Designing a minibinder against a Negativicoccus succinicivorans protein

The target was the flavin reductase like domain-containing protein of Negativicoccus succinicivorans, possibly a single domain of it.

Target sequence: MATEWNTLTPAEAAAKFIGAVRGGVFLTTGTLTEANSMYLNWGSIGYRWRRYVVTICVKPSRYTHELLEKRNEFTISVPLRDDYRSMLQYCGTHSGRDEDKITAAGLTLCAPKQGSTPVLGGTGWMHLECRTLQSLAFPKESLDPEIFSFFYDRDPDDVHTFYVAEIMSAYEV

Starting binder sequence: MIKITEKKFKNQVRIDVEINGKIFTAIAALDDSESLDLGEGKYAYMDEDNNPVAFFDTFEEFLEFAKELAK

Modelled complex:
Amino acid sequence: MATEWNTLTPAEAAAKFIGAVRGGVFLTTGTLTEANSMYLNWGSIGYRWRRYVVTICVKPSRYTHELLEKRNEFTISVPLRDDYRSMLQYCGTHSGRDEDKITAAGLTLCAPKQGSTPVLGGTGWMHLECRTLQSLAFPKESLDPEIFSFFYDRDPDDVHTFYVAEIMSAYEV
Amino acid sequence: MIKITEKKFKNQVRIDVEINGKIFTAIAALDDSESLDLGEGKYAYMDEDNNPVAFFDTFEEFLEFAKELAK
């Protein structure tokens, strides 16, 4: 029985996040009784305000966006096992605003180590517990026209909101 | 009824397939000899946040996938 985890510095976690995000990660917000998790594979890392930060983005039309606007934290769960990759694909391909995709994919929620936002349960994860420092809805006029046309021309009022967050706790389980 | 719309960009094309009033979007590379950036296929299904979440080698495979999601 292992409840053993490997604590990472924010710098180590940021590097692992950016190396993994193109393959998909899970973003979780809310509480254990009212949580929402979603697949994402866009993100960035930075160093600003003397902190290591991650940036994630979520469209205003998503329920996750509502939760992120009401709360100042979220978690990121990065899969370290190959079998979680098929669960990522399931979650990304089964869309529906009222479906519990996490349960349908066979995933569970677990209490966080430091904050109040759940992480995904089980072993084989790197978790980042993040505190939001800045949210930014970009003016659509500030986007390169080709980017706007490619990603947003069907939903021009639904440009992603970007959330810049400090990595407060990072660990592998 | 299935309605297919394409929009070309510099190195790729966005393909929208409408089935039963639902729209399913794929991005495809214009060069048949190249896979997409992730090296996983020639067609990437895009979720509602524009994340590439599933990859296919042919348009027919993507279309069958979209039909299953439309049910």
């Amino acid at each position: 029985m292992a409840t053993e985890w490997n604590t990472l510095t924010p710098a180590e976690a940021a590097a692992k996040f950016i190396g993994a995000v193109r393959g998909g990660v899970f973003l979780t917000t809310g509480t254990l009784t009212e949580a929402n998790s979603m697949y994402l594979n866009w993100g960035s890392i930075g160093y600003r305000w003397r902190r290591y930060v991650v940036t994630i983005c979520v469209k205003p039309s998503r329920y996750t966006h509502e939760l992120l606007e009401k709360r100042n934290e979220f978690t990121i769960s990065v899969p370290l096992r190959d079998d979680y990759r098929s669960m990522l694909q399931y979650c990304g391909t089964h869309s529906g605003r009222d479906e519990d995709k996490i349960t349908a994919a066979g995933l569970t929620l677990c209490a966080p180590k430091q904050g109040s936002t759940p992480v995904l349960g089980g072993t084989g994860w790197m978790h980042l517990e993040c505190r939001t420092l800045q949210s930014l809805a970009f003016p659509k006029e500030s986007l390169d026209p080709e980017i706007f046309s490619f990603f947003y021309d069907r939903d021009p009022d639904d440009v992603h909101t970007f959330y810049v967050a400090e990595i407060m706790s990072a660990y592998e389980v | 009824m299935i309605k297919i719309t394409e929009k070309k960009f510099k190195n790729q094309v966005r393909i929208d397939v409408e089935i039963n009033g639902k729209i399913f979007t794929a991005i495809a590379a214009l060069d048949d000899s190249e896979s997409l950036d992730l090296g996983e296929g020639k067609y990437a299904y895009m979720d509602e946040d524009n994340n590439p979440v599933a990859f296919f080698d042919t348009f027919e495979e993507f279309l069958e996938f979209a039909k299953e999601l439309a049910k």

Every structure and every effect on binding described here was computed, and none was measured.

1. For this binder, Asp16→Trp/Tyr45→Thr/Asn51→Trp was predicted to hinder binding. In the starting design, Asp16 formed a salt bridge with the target's Arg154, and Tyr45 rested against the target's Thr93. The binder's loop residue Asn51 lay along target residues Tyr39, Leu40 and Asn41, hydrogen bonding to the backbone of the last. The candidate could not be placed reliably on the target, so no new contacts could be read and no single substitution blamed.

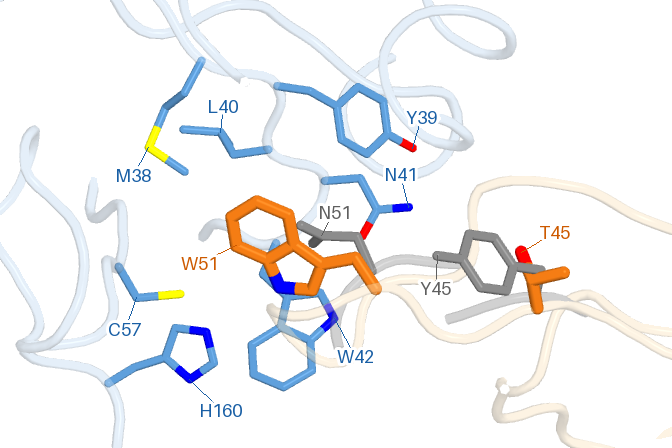
Asn51→Trp and Tyr45→Thr with target residues including Tyr39, Leu40, Asn41 and Trp42; old side chains are gray, new ones orange and the target's residues blue. The close-ups each come from a single predicted structure, whose polar contacts are dashed; the text goes by what most predictions agree on, which may be fewer bonds.

2. The Arg14→Ile/Glu48→Tyr candidate underperformed the incumbent, still the starting design, in predicted binding. From the binder's second strand, Arg14 had hydrogen bonded to the backbone of the target's Ser149 and Phe150 and paired with its Asp153. The binder's Glu48 had formed a salt bridge with the target's Arg62. Removing two charge pairs may explain the loss, but the new complex was too uncertain to show it.

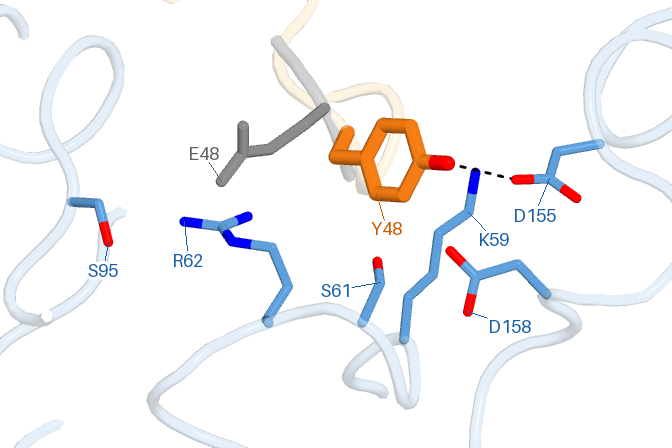
Glu48→Tyr with target residues including Lys59, Ser61 and Arg62.

3. Relative to the incumbent, Phe9→Arg/Asp16→Ala/Asp49→Glu seemed to disfavor the modelled complex. The binder's Phe9 had leaned on the target helix bearing Glu146, Ser149 and Phe150, while its Asp16 and Asp49 paired with the target's Arg154 and Arg62, respectively. Glutamate kept the charge at position 49 on a longer side chain, but the other substitutions removed a ring and a charge. Again no dependable arrangement emerged, and the cause stayed unresolved.

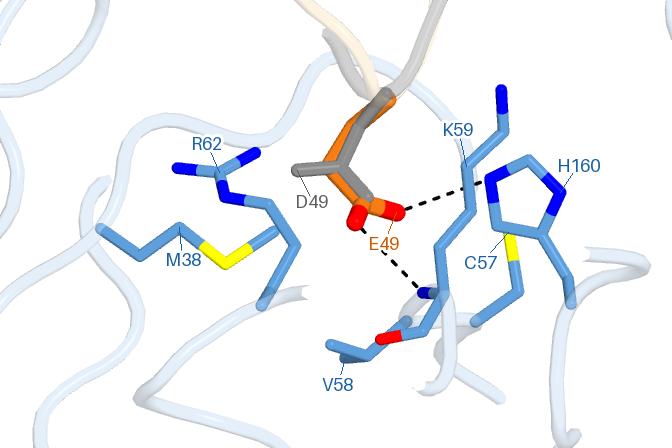
Asp49→Glu with target residues including Lys59, Arg62 and His160.

4. The Asp47→Thr/Asn51→Phe candidate was expected to gain affinity for the target, and it became the incumbent. In the binder's loop, Asp47 had only grazed the target's Tyr39 and Gly92, whereas Thr47 settled against Gly92. Phe51 gave up the asparagine's hydrogen bond but extended its contact along the target's Tyr39, Leu40 and Asn41 to Trp42. A nonpolar ring plausibly suited this largely hydrophobic stretch, although either substitution could have supplied the gain.

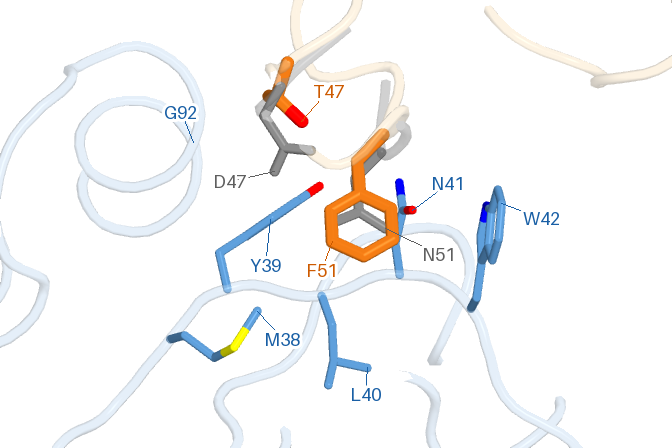
Asn51→Phe and Asp47→Thr with the target's Tyr39, Leu40, Asn41, Trp42 and Gly92.

5. The Asn50→Gly candidate, set against the incumbent, was a stronger predicted binder and was carried forward. The binder's Asn50 had contacted the target's Trp42 and Phe151 and hydrogen bonded to the Phe151 backbone. Glycine hardly reached either, but the neighboring Asp49 gained a hydrogen bond and closer contact with the target's His160. Glycine permits backbone angles that other residues find costly, so it may have let the loop seat better.

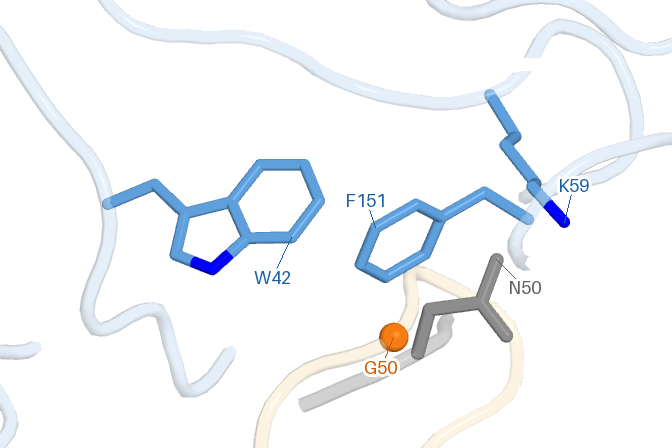
Asn50→Gly with the target's Trp42, Lys59 and Phe151.

6. The takeaway for Leu69→Met was that computed binding held steady. From the binder's helix, both side chains rested against the target's Thr93. One medium-sized hydrophobic residue apparently served as well as the other, and the incumbent kept leucine.

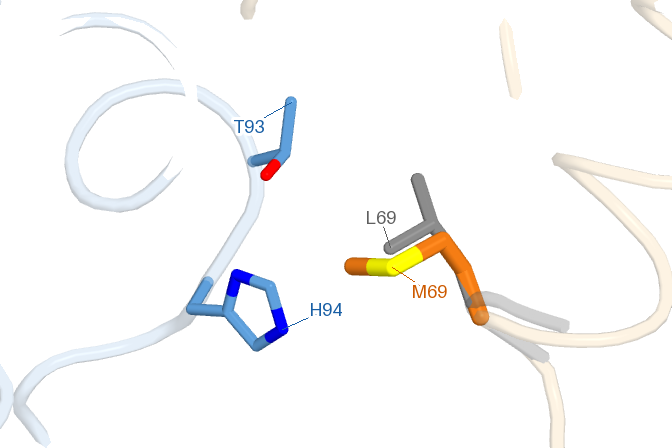
Leu69→Met with the target's Thr93 and His94.

7. For this binder, Lys10→Ser/Asp37→Gly/Pro52→Met was predicted to help binding, and all three loop substitutions were kept. Lys10 had only brushed the target's Glu146, whereas Ser10 hydrogen bonded to it through both backbone and side chain. Gly37, like the aspartate, made little contact. Met52 kept the proline's backbone hydrogen bond to the target's Tyr39 and added one to Asn41, perhaps because it has the backbone NH that proline lacks.

Elsewhere, the binder's Phe9 closed against the target's Glu146, and its Glu34 gained a salt bridge and a backbone hydrogen bond with the target's Arg22. These changes apparently outweighed Thr47 easing away from the target's Gly92 and Asp49 losing hydrogen bonds to the target's Lys59 and His160. The credit belonged to the set as a whole.

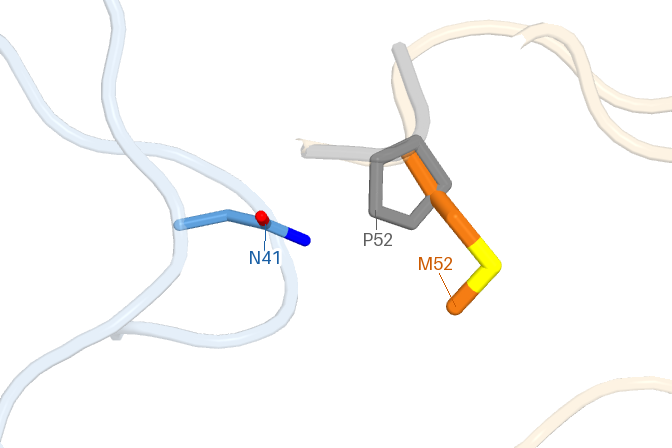
Pro52→Met with the target's Asn41.

8. The Arg14→Trp candidate fell far short of the incumbent in predicted binding. Tryptophan lay against the target's Phe150 and Phe151, but it lost the arginine's salt bridge to Asp153 and its hydrogen bonds to the Ser149 and Phe150 backbone. The binder's Lys7 also shifted and lost its own salt bridge to the target's Asp153. This lone substitution suggested that aromatic contact could not replace the polar network.

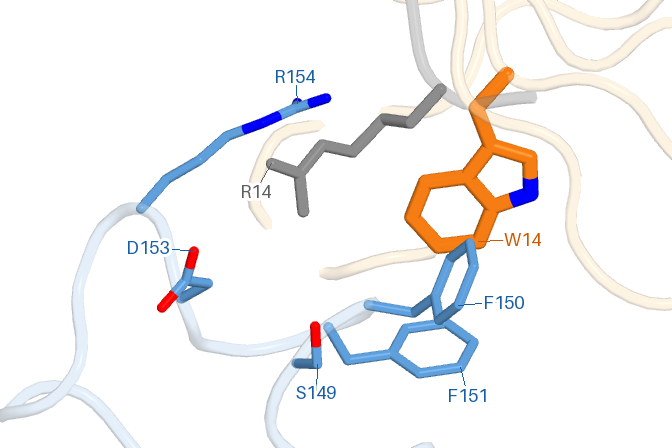
Arg14→Trp with the target's Ser149, Phe150, Phe151, Asp153 and Arg154.

9. Relative to the incumbent, Asp16→Asn/Ser35→Lys/Asp49→Leu seemed to disfavor the modelled complex strongly. The binder's neutral Asn16 no longer paired with the target's Arg154. Leu49 touched the target's Lys59 and Arg62 but lost the salt bridge to Arg62 and the backbone hydrogen bond to His160. Lys35, like the serine, only skimmed the target's Arg22, while the binder's Glu34 lost its bridge to that residue. Each substitution made the binder more positive near a target arginine, a plausible shared reason for the drop.

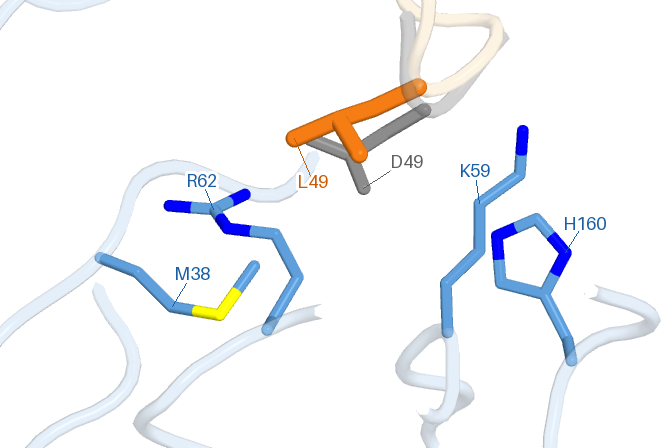
Asp49→Leu with the target's Met38, Lys59, Arg62 and His160.

10. The Leu36→Tyr candidate was expected to keep roughly the affinity of the incumbent, which stayed in place. Neither residue at this binder loop position made lasting contact with the target. The binder's Glu34 lost its salt bridge to the target's Arg22 at no evident cost, suggesting that this pair was dispensable.

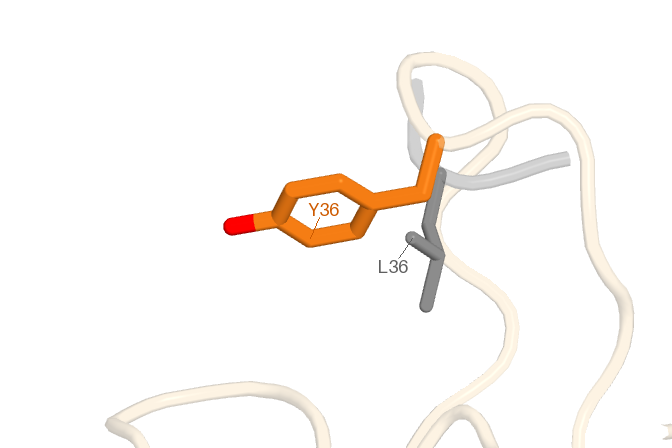
Leu36→Tyr, with no target residue close enough to be drawn.

11. The Phe55→Ile candidate, set against the incumbent, was an equivalent binder in the prediction. This position in the binder's fifth strand had no consistent target contact with either side chain, which probably explained the indifference. Phenylalanine was retained.

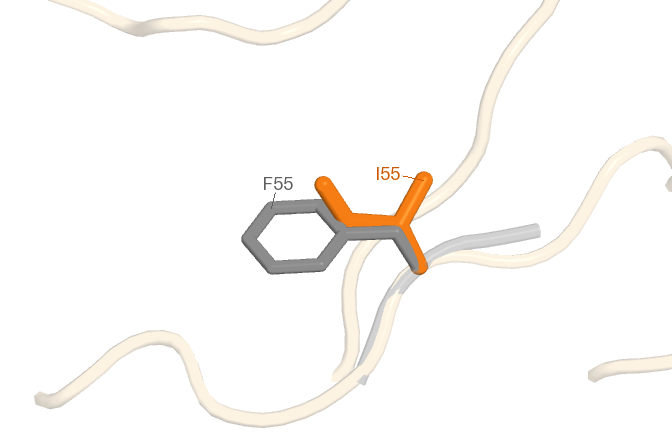
Phe55→Ile, with no target residue close enough to be drawn.

12. The takeaway for Arg14→Asp/Tyr45→Ser/Phe51→His was that computed binding deteriorated sharply. The binder's Asp14 lost the arginine's hydrogen bonds and salt bridge, and Ser45 no longer reached the target's Thr93. His51 preserved the contacts from the target's Tyr39 to Trp42 and even added hydrogen bonds to Asn41. Given the result with Trp14, the missing arginine was a likely contributor, and histidine's own effect could not be separated.

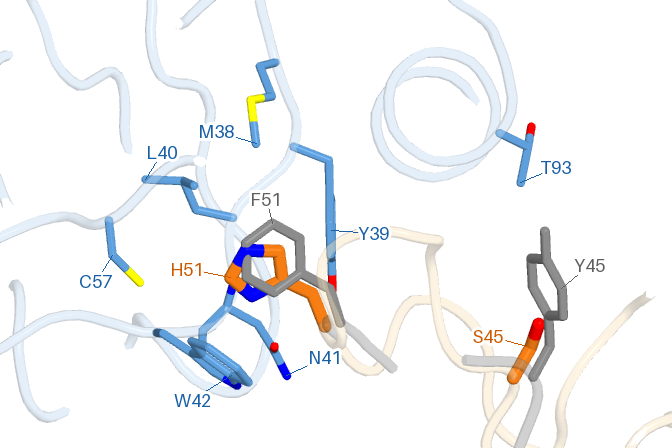
Phe51→His and Tyr45→Ser with target residues including Tyr39, Asn41, Trp42 and Thr93.

13. For this binder, Glu34→Lys/Asp49→His/Phe65→Tyr was predicted to hinder binding severely. Lys34 lost both the salt bridge and the backbone hydrogen bond to the target's Arg22. His49 kept the backbone link to the target's His160 but exchanged the salt bridge with Arg62 for a hydrogen bond. Tyr65 met the target's Thr93 as phenylalanine had. Losing acids opposite arginines again seemed the likeliest cause, though no substitution was isolated.

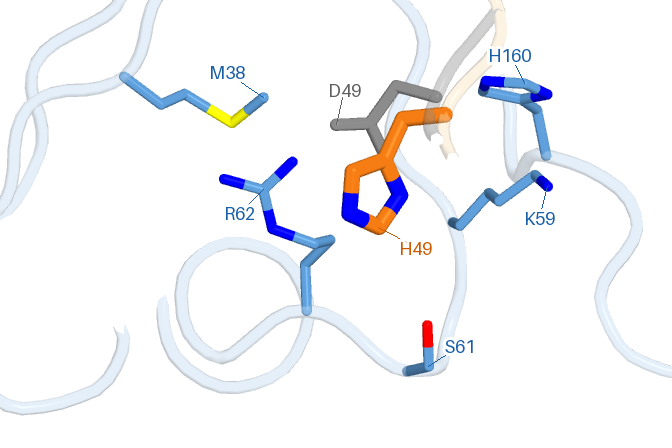
Asp49→His with target residues including Lys59, Arg62 and His160.

14. The Arg14→Ser candidate underperformed the incumbent in predicted binding. Serine still touched the target's Phe150 but made neither the salt bridge to Asp153 nor the hydrogen bonds to the target's backbone. The binder's Met46 also lost contact with Phe150. Since a small polar residue and a large aromatic one had each done worse alone, arginine's reach, charge and hydrogen bond donors appeared to matter, despite the like charge of the target's Arg154 nearby.

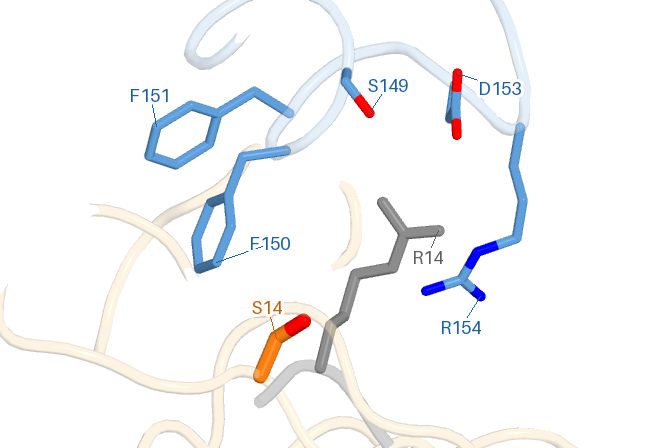
Arg14→Ser with the target's Ser149, Phe150, Phe151, Asp153 and Arg154.

15. Relative to the incumbent, Thr47→Asn seemed to favor the modelled complex, and it was adopted. By this stage the binder's Thr47 was only grazing the target's Gly92, whereas Asn47 hydrogen bonded to that residue's backbone. The amide probably worked because it could donate a hydrogen bond, unlike the original aspartate, and reached farther than threonine.

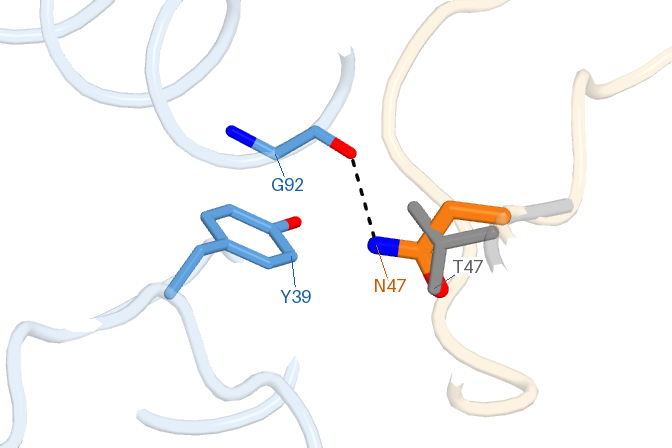
Thr47→Asn with the target's Tyr39 and Gly92.

The best design overall carried Lys10→Ser/Asp37→Gly/Asp47→Asn/Asn50→Gly/Asn51→Phe/Pro52→Met. Its predicted binding was far better than that of the starting design, and its interface was modelled with confidence.

Final binder sequence: MIKITEKKFSNQVRIDVEINGKIFTAIAALDDSESLGLGEGKYAYMNEDGFMVAFFDTFEEFLEFAKELAK

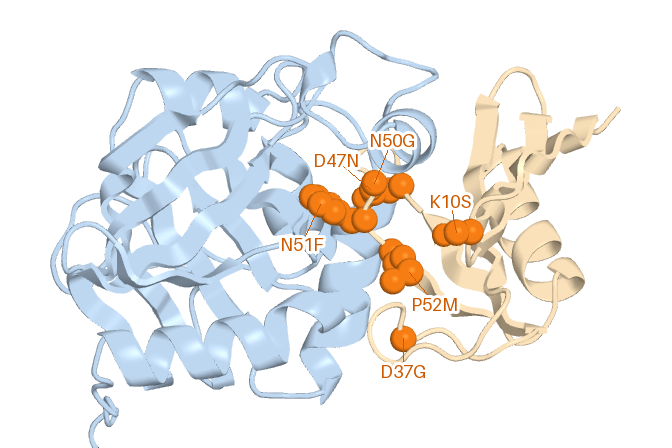
The whole final complex, with the target pale blue, the binder pale orange and side chains that differ from the start as orange spheres.

At the target's Glu146 to Arg154 segment, the predictions favored arginine at binder position 14, the best-supported requirement, pairing with Asp153 and bonding to the nearby backbone. Around it, the binder's Phe9, Gln12, Ile27 and Met46 covered the target's Phe150, Ser10 bonded to Glu146, and Lys7 also paired with Asp153.

In the binder's central loop, the predictions favored asparagine at 47 for the target's Gly92 backbone and glycine at 50. With evidence only from combined substitutions, they also favored phenylalanine at 51 against the target's Tyr39, Leu40 and Trp42, and methionine in place of proline at 52. The binder's Tyr45, Val53, Phe65 and Leu69 gave the target's Thr93 a hydrophobic surface, with methionine tolerated at 69. Binder positions 36 and 55 offered no gain with the residues tried.

The predictions argued most clearly against replacing the binder's Arg14. They also argued for keeping Asp16 opposite the target's Arg154, and Glu48 and Asp49 opposite its Arg62: every candidate that altered one of these acids fared worse, though always with other substitutions present.